Designing an antibody Fv against a MIP18 family-like domain-containing protein

The target was a MIP18 family-like domain-containing protein: MSEVKYTEEEIEKIKDRILEALEMVVDPELGIDIVNLGLIYDIRFQQDGYTEIDMTLTTMGCPLADLLTDQIYDAMKEVPEVTKTEVKLVWTPAWTIEKMSRYARIALGIR

The starting Fv, numbered sequentially along its heavy (H:) and light (L:) chains, was: VH: QVQLVQSGAEVKKPGASVKVSCKASGYTFTSNIIHWVRQAPGQGLEWMGRIYPNSGNTKYAPRLQDRVTMTRDTSTSTVYMELSSLRSEDTAVYYCARADIKGGFSLDVWGQGTTVTVSS VL: DVVMTQSPLSLPVTLGQPASISCKSSQSLVSIVGINFLNWFQQRPGQSPRRLIYKGSNRASGVPDRFSGSGSGTDFTLKISRVEAEDVGVYYCMQSFDWPYTFGQGTRLEIK

Predicted structure:
């Protein structure tokens, strides 16, 4: 078990900055970031800075998933507490358009 | 102007290797994907693989994955495709092509092609 | 691998007449948001392939409006409303949905 470096309050602030970094990762076709598209299911930050990100596919095709994964790795460099990032592709729960933020649905003309 | 300029024609013997270069210009080299596609004489198009120049990450066609290697040099904006253990059926024109990320990851710019002839 | 099947493989056409090429995929190429990952290329004799259509129906820059793409999911069509002499060549469909990218066999268009 790693030594405790961060309080729970500090970890939540780190996760907020991780979310801000992930908001810079934009789907190039839709023009909407992956957080507002509802593609990020979980963020797990460990005391040693190892960070896991659960991302789902929207059946957008494998070339896009590969590109977004590369961009996530680059974006995480903006968070100095993060020492290593692992992006895990997950399929459950199934993605639906209800996972999009209201902002994203309005921007795409859904509803 | 987006351009992909490839190295010149090659003649090789069976069992040798060939390395073809593709120099990109007119766009941000690391922000896009470069593919390789080949065409044997009188035949259709065969996708060989692709490289993402930012990370160097590759994917290869399963038929070729044990013989093909793709690399890049970001300082010269150049991608390389190396095919080893050449056979006569590897005689083809080899193209590099750029992905159109906003165009459904299609191939919007093609190099001029590099003819590789494998003969004994 | 996604199998792409073109028909016809040889297409003789009289100048000024329409031409139509079919492409069928073994798997759906449409995303949940309606994007079709289907592309059409033209290869004139002795030249590199040139993109004509992307995302099923979008015409690439510099491509004449006599070329159009249609279809969705697994069935796609390329149409040329009036064939001109410079349209001679081989036409390929390609899917960009999954690895590996795969092409149709090609359709050779010729003037009869």
């Amino acid at each position: 078990m790693s030594e405790v470096k961060y309080t729970e309050e500090e970890i939540e602030k780190i996760k907020d900055r991780i979310l801000e970094a992930l908001e810079m990762v934009v789907d190039p076709e839709l023009g909407i970031d992956i957080v507002n598209l509802g593609l990020i299911y979980d963020i797990r930050f460990q005391q040693d800075g190892y960070t896991e990100i659960d991302m789902t596919l929207t059946t957008m095709g494998c070339p896009l998933a590969d590109l977004l994964t590369d961009q996530i790795y680059d974006a995480m460099k903006e968070v100095p507490e993060v020492t290593k990032t692992e992006v895990k592709l997950v399929w459950t729960p199934a993605w639906t358009i209800e996972k999009m933020s209201r902002y994203a649905r309005i921007a795409l003309g859904i509803r | 102007q987006v351009q992909l300029v490839q190295s010149g024609a090659e003649v090789k013997k069976p069992g040798a290797s060939v390395k073809v270069s593709c120099k990109a210009s007119g766009y941000t080299f690391t922000s896009n994907i470069i593919h390789w596609v080949r065409q044997a004489p009188g035949q259709g198009l065969e996708w060989m693989g692709r490289i993402y120049p930012n990370s160097g990450n590759t994917k290869y066609a399963p038929r070729l994955q044990d013989r093909v290697t793709m690399t890049r040099d970001t300082s010269t904006s150049t991608v390389y495709m190396e095919l080893s253990s050449l056979r006569s059926e590897d005689t083809a024109v080899y193209y590099c092509a750029r992905a159109d990320i906003k165009g459904g990851f299609s191939l919007d710019v093609w190099g001029q092609g590099t003819t590789v002839t494998v003969s004994s | 691998d996604v199998v792409m099947t073109q028909s016809p493989l040889s297409l003789p056409v009289t100048l000024g007449q329409p031409a139509s090429i079919s492409c069928k995929s073994s798997q759906s190429l449409v995303s949940i948001v309606g994007i079709n990952f289907l592309n059409w290329f033209q290869q004139r004799p002795g030249q590199s392939p040139r993109r004509l259509i992307y995302k099923g129906s979008n015409r690439a820059s510099g491509v004449p409006d006599r070329f159009s793409g249609s279809g969705s999911g697994t069935d796609f069509t390329l149409k040329i409303s009036r064939v001109e002499a410079e349209d001679v060549g081989v036409y390929y469909c390609m899917q960009s949905f999954d690895w590996p990218y795969t092409f149709g066999q090609g359709t050779r268009l010729e003037i009869k």

Every structure and effect on binding described here was computed by a predictive model, and none was measured.

The first candidate, H:F105D/L:F97K, was far less likely to bind, by the model. H:F105 had rested against P63, L64 and L67 of the target, whose residues carry no prefix. L:F97 had touched T59 and G61 and shared a backbone hydrogen bond with C62. No reliable pose emerged, possibly because charged groups suited this largely nonpolar patch poorly. The starting design was kept.

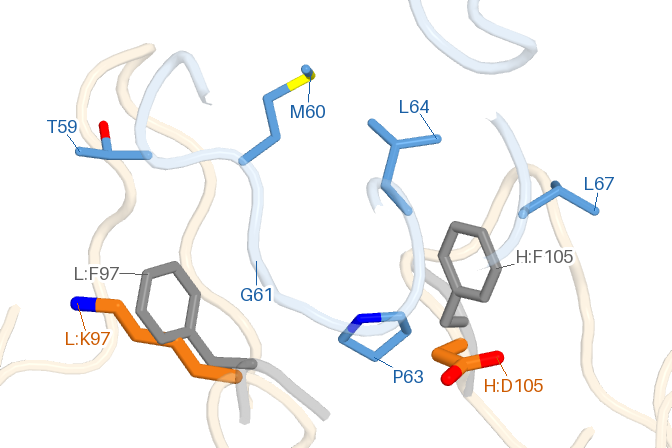
H:F105D/L:F97K is overlaid on the earlier pose near T59, G61, P63, L64 and L67, with old side chains gray, new ones orange and target residues blue. Only one of the repeated predictions is pictured each time, with dashes for its possible hydrogen bonds; the description keeps to bonds found in a majority of the models.

H:I101L/L:D98L was superior by the score. In CDR-H3, leucine met P28 and L67 as isoleucine had. In CDR-L3, aspartate had only grazed C62 and P63, whereas leucine settled against C62. This nonpolar contact may have outweighed a lost hydrogen bond from H:N54 to D74, although neither edit was tested alone. Both were carried forward.

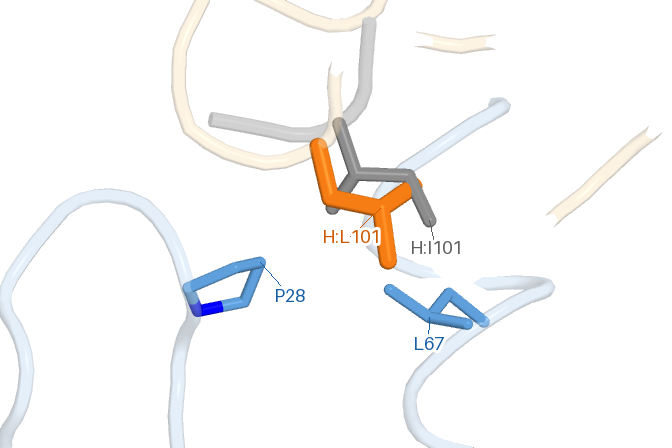
H:I101L is shown beside P28 and L67.

Adding H:Y52L/L:I35T made predicted binding stronger again. The CDR-H2 leucine kept tyrosine's contact with D70 but gave up L67, and the CDR-L1 threonine scarcely reached E29, where isoleucine had packed. These reduced contacts did not explain the gain. With both edits kept, this became the best design so far.

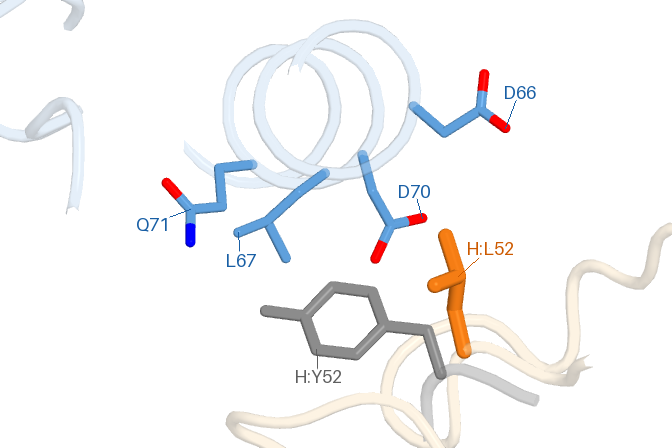
H:Y52L is shown with D66, L67, D70 and Q71.

Against that design, L:S31T/L:W99R was computed to be highly unfavorable. L:S31 had touched T59, while L:W99 had lain across C62, P63 and D66 and hydrogen-bonded to D66. The model could not place the candidate with confidence. A positive charge at L:99 may have been hard to accommodate, since H:R50 already engaged D66.

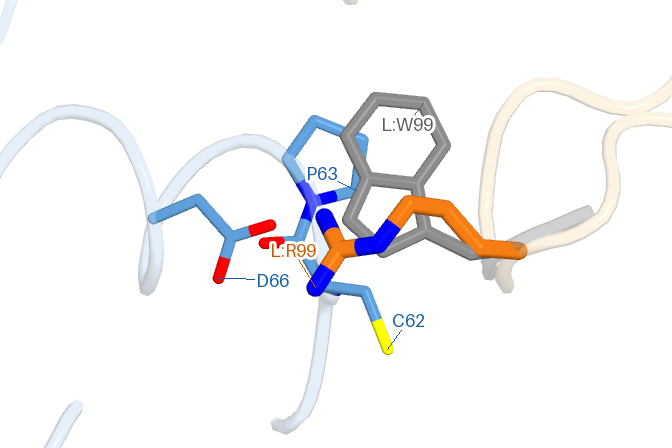
L:W99R is overlaid on the earlier pose near C62, P63 and D66.

With H:N54K/L:L98Q, predicted binding was much weaker. The hydrogen bond from H:N54 to D74, present again in the best design so far, became a salt bridge. However, the contact at L:98 shifted from C62 to G61, and L:F97 lost both its G61 contact and its backbone bond to C62. The new charge pair apparently could not offset the disturbance to CDR-L3.

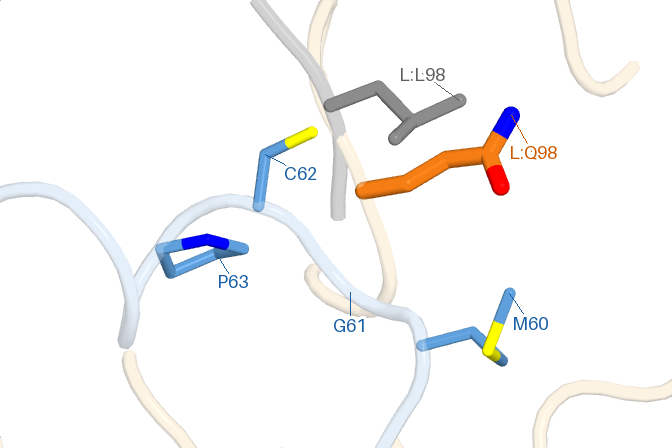
L:L98Q is shown with M60, G61, C62 and P63.

H:L101E/H:F105L was far inferior by the score. Glutamate at H:101 retained L67 but lost P28, and leucine at H:105 retained P63 and L64 but lost L67. Although H:L101E and H:F105L could not be judged separately, adding charge and removing a ring probably left CDR-H3 a poorer cover for these hydrophobic residues.

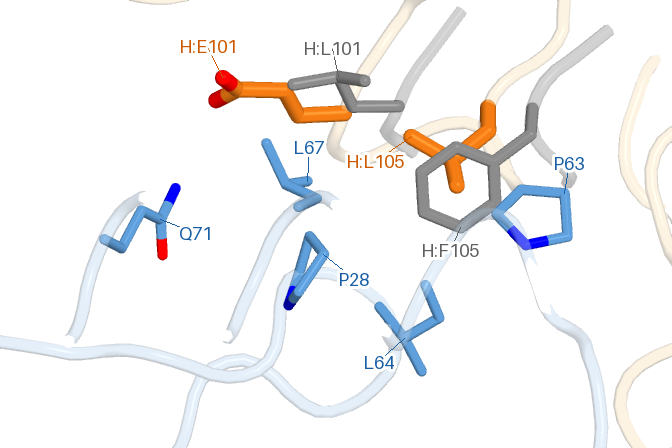
H:L101E/H:F105L is shown among P28, P63, L64 and L67.

The model rated H:R50H/H:K102I much less likely to bind. Isoleucine packed against P28, which lysine had only brushed, but histidine lost arginine's salt bridge to D66. Being shorter and mostly neutral, it was presumably a poor partner for that carboxylate. The backbone bond from L:F97 to C62 also disappeared, as did the contact between H:F105 and P63.

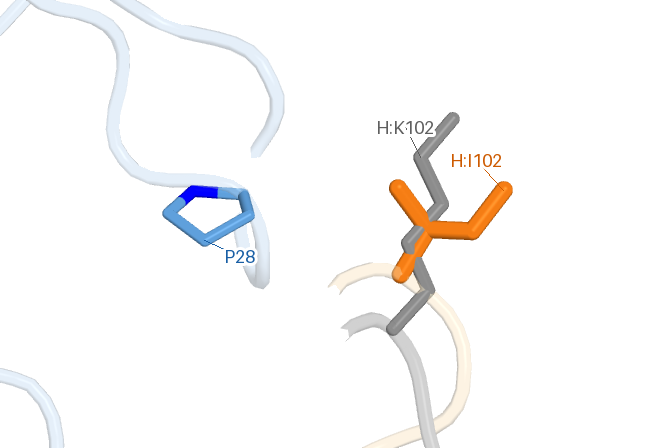
H:K102I is shown next to P28.

H:R50Q/L:F97Y was computed to be unfavorable. Neutral glutamine hardly reached D66, so the salt bridge was again absent. Tyrosine at L:97 lay against T59, without phenylalanine's G61 contact or backbone bond to C62. Either loss could have accounted for the decline.

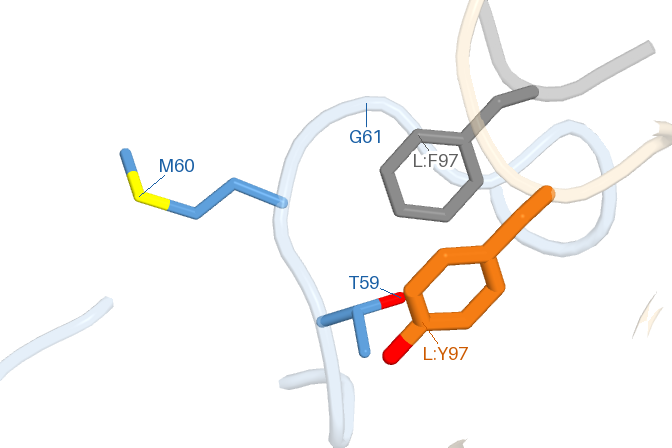
L:F97Y is shown with T59, M60 and G61.

Predicted binding was far weaker for H:L101F/L:L98E. Phenylalanine reached the same partners as leucine, P28 and L67, while glutamate at L:98 only skimmed C62 and P63. Replacing a nonpolar contact on C62 with a charge was a plausible cause, though the bulkier ring might also have contributed.

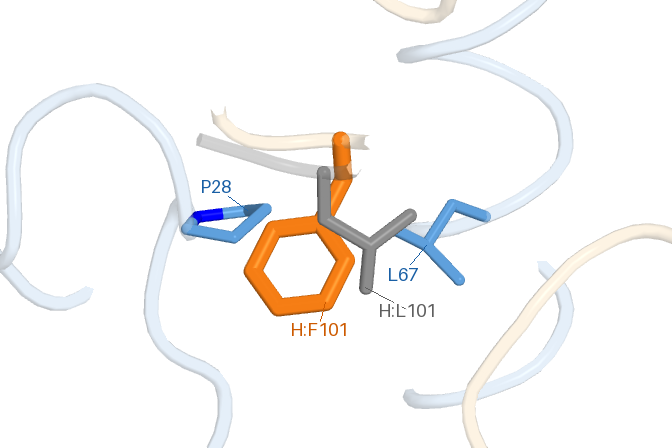
H:L101F is shown beside P28 and L67.

L:S31Q/L:W99E was about level by the score with the best design so far. Glutamine gave up serine's contact with T59. Glutamate lost tryptophan's contacts with C62 and D66, but stayed against P63 and formed a backbone hydrogen bond with G61. Meanwhile H:R50, H:L52 and H:N57 gained packing against D66, perhaps compensating. Tryptophan was thus replaceable in this pairing, but the edits were not carried forward.

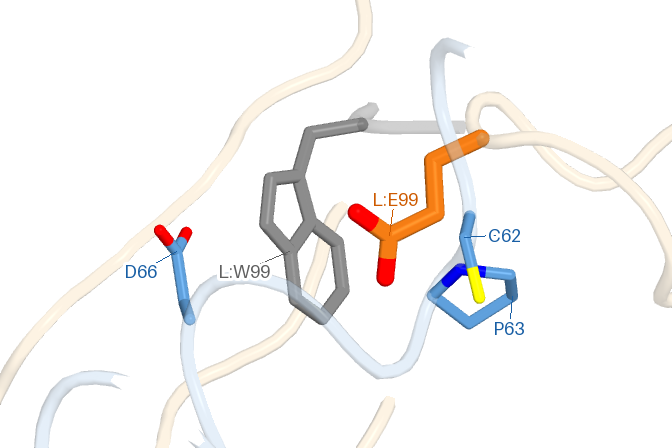
L:W99E is shown with C62, P63 and D66.

H:S55Q/L:I32V was less likely to bind, by the model. The longer glutamine hydrogen-bonded to D74 in place of serine's partner, D70. Valine nestled against T58 and W95, whereas isoleucine had only grazed T58 and T59. Elsewhere L:L98 lost its packing with C62, which, along with the exchanged bond, may have cost more than valine added.

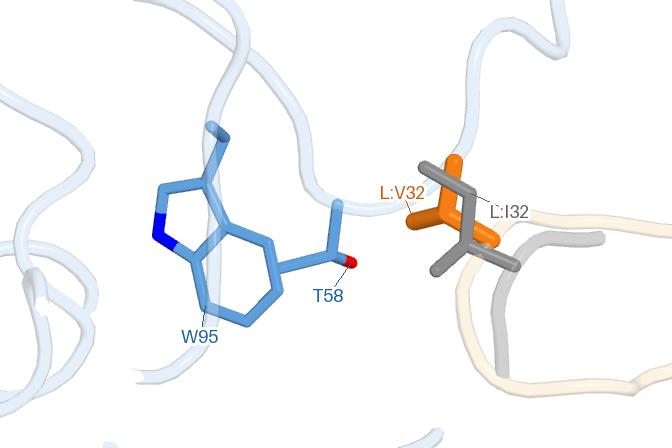
L:I32V is shown near T58 and W95.

H:R50H/H:F105V does not follow directly from that result; the next candidate was H:F105M/L:W99K, which was computed to be strongly unfavorable. It removed the aromatic side chains that had together covered C62, P63, L64, D66 and L67, and it yielded no trustworthy pose. Flexible methionine and charged lysine were presumably poor substitutes for those broad surfaces.

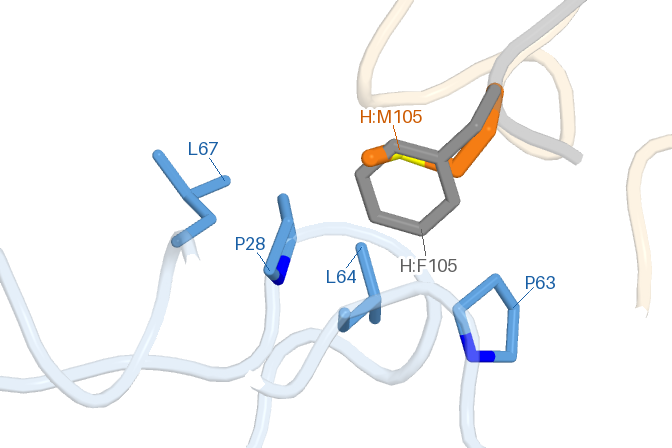
H:F105M is overlaid on the earlier pose near P28, P63, L64 and L67.

By the score, H:R50H/H:F105V was greatly inferior. Histidine offered D66 a hydrogen bond in place of the salt bridge, and the small valine held L64 but neither P63 nor L67. L:F97 and L:L98 also lost their hold on C62, suggesting that the effects of heavy-chain edits had spread to the light chain.

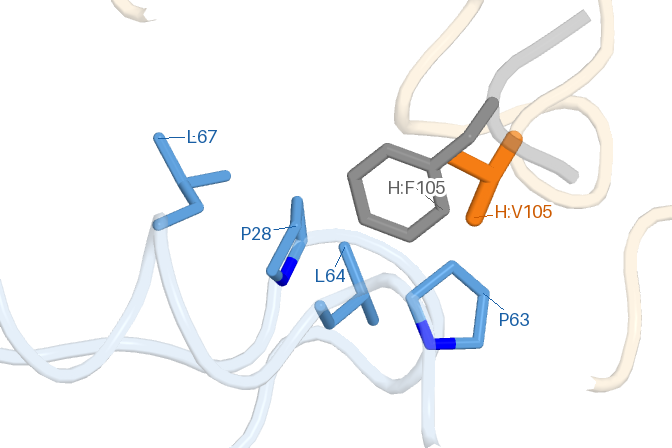
H:F105V is shown with P28, P63, L64 and L67.

H:N54S/L:L98D gave weaker predicted binding. Serine moved the hydrogen bond at H:54 from D74 to D70, and the restored aspartate at L:98 touched G61 instead of C62. This fitted a preference for leucine over polar residues at L:98, although each comparison had involved a second edit.

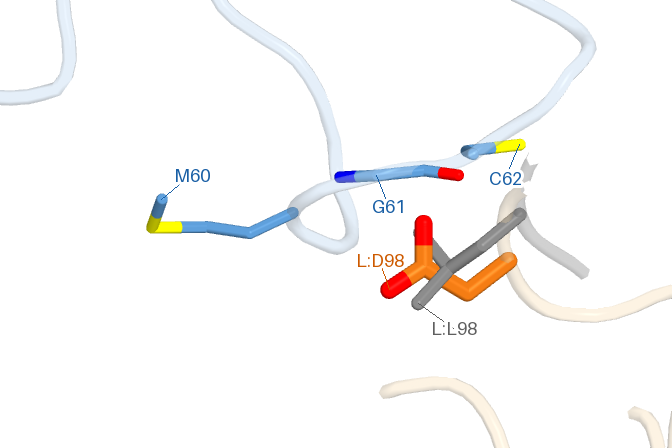
L:L98D is shown beside M60, G61 and C62.

H:L101I/H:F105R was much less likely to bind, by the model. Isoleucine kept P28 and exchanged L67 for E29 and L64. Arginine kept P63 and L64 and gained a salt bridge to E29, but it also left L67, and the backbone bond from L:F97 to C62 was lost. Once more, a new charge pair seemed unable to make up for lost contacts.

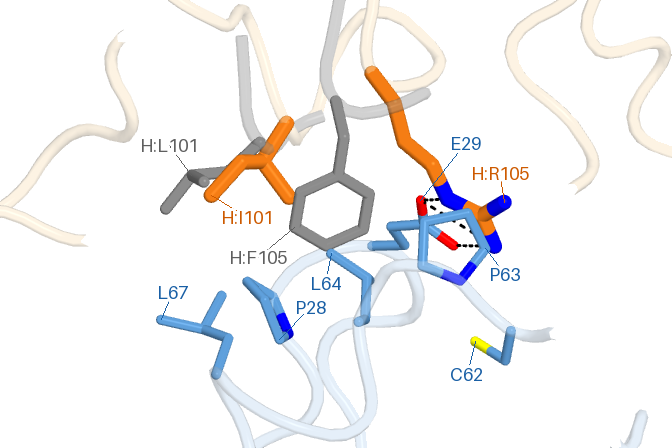
H:L101I/H:F105R is shown among P28, E29, P63, L64 and L67.

The best design overall carried H:Y52L/H:I101L/L:I35T/L:D98L. It was far superior to the start by the score, and its interface was predicted with moderate confidence. Its sequence was: VH: QVQLVQSGAEVKKPGASVKVSCKASGYTFTSNIIHWVRQAPGQGLEWMGRILPNSGNTKYAPRLQDRVTMTRDTSTSTVYMELSSLRSEDTAVYYCARADLKGGFSLDVWGQGTTVTVSS VL: DVVMTQSPLSLPVTLGQPASISCKSSQSLVSIVGTNFLNWFQQRPGQSPRRLIYKGSNRASGVPDRFSGSGSGTDFTLKISRVEAEDVGVYYCMQSFLWPYTFGQGTRLEIK

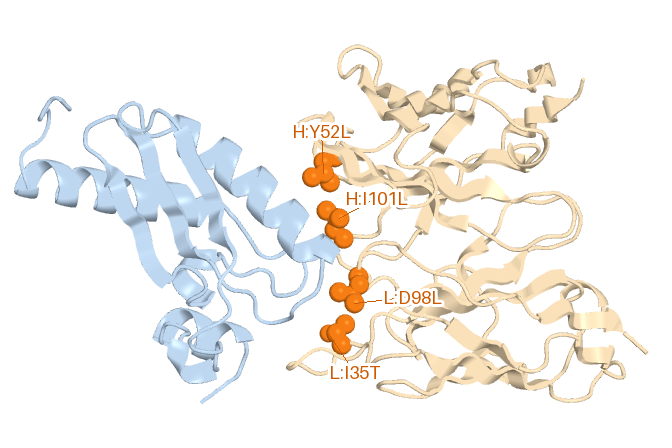
The final complex is shown with the target pale blue, the binder pale orange and the side chains that differ from the start as orange spheres.

Taken together, the predictions favored nonpolar cover for the target's hydrophobic patch: phenylalanine at H:105 over P63, L64 and L67, leucine at H:101 against P28 and L67, and leucine at L:98 against C62. Beside these, L:F97 supplied a backbone bond to C62 and the unedited L:Y101 touched P63. Toward the target's acidic residues, the favored arrangement was arginine at H:50 paired with D66, leucine at H:52 against D70, and small hydrogen-bonding side chains, H:N54 for D74 and H:S55 for D70. L:99 accepted tryptophan or, alongside L:S31Q, glutamate.

Because all edits came in pairs, these preferences remained inferences. On that evidence, the changes to avoid were smaller or charged residues at H:105, polar residues at L:98, positive charge at L:99, replacement of H:R50 or L:F97, and new salt bridges gained at the expense of the contacts around C62 and L67.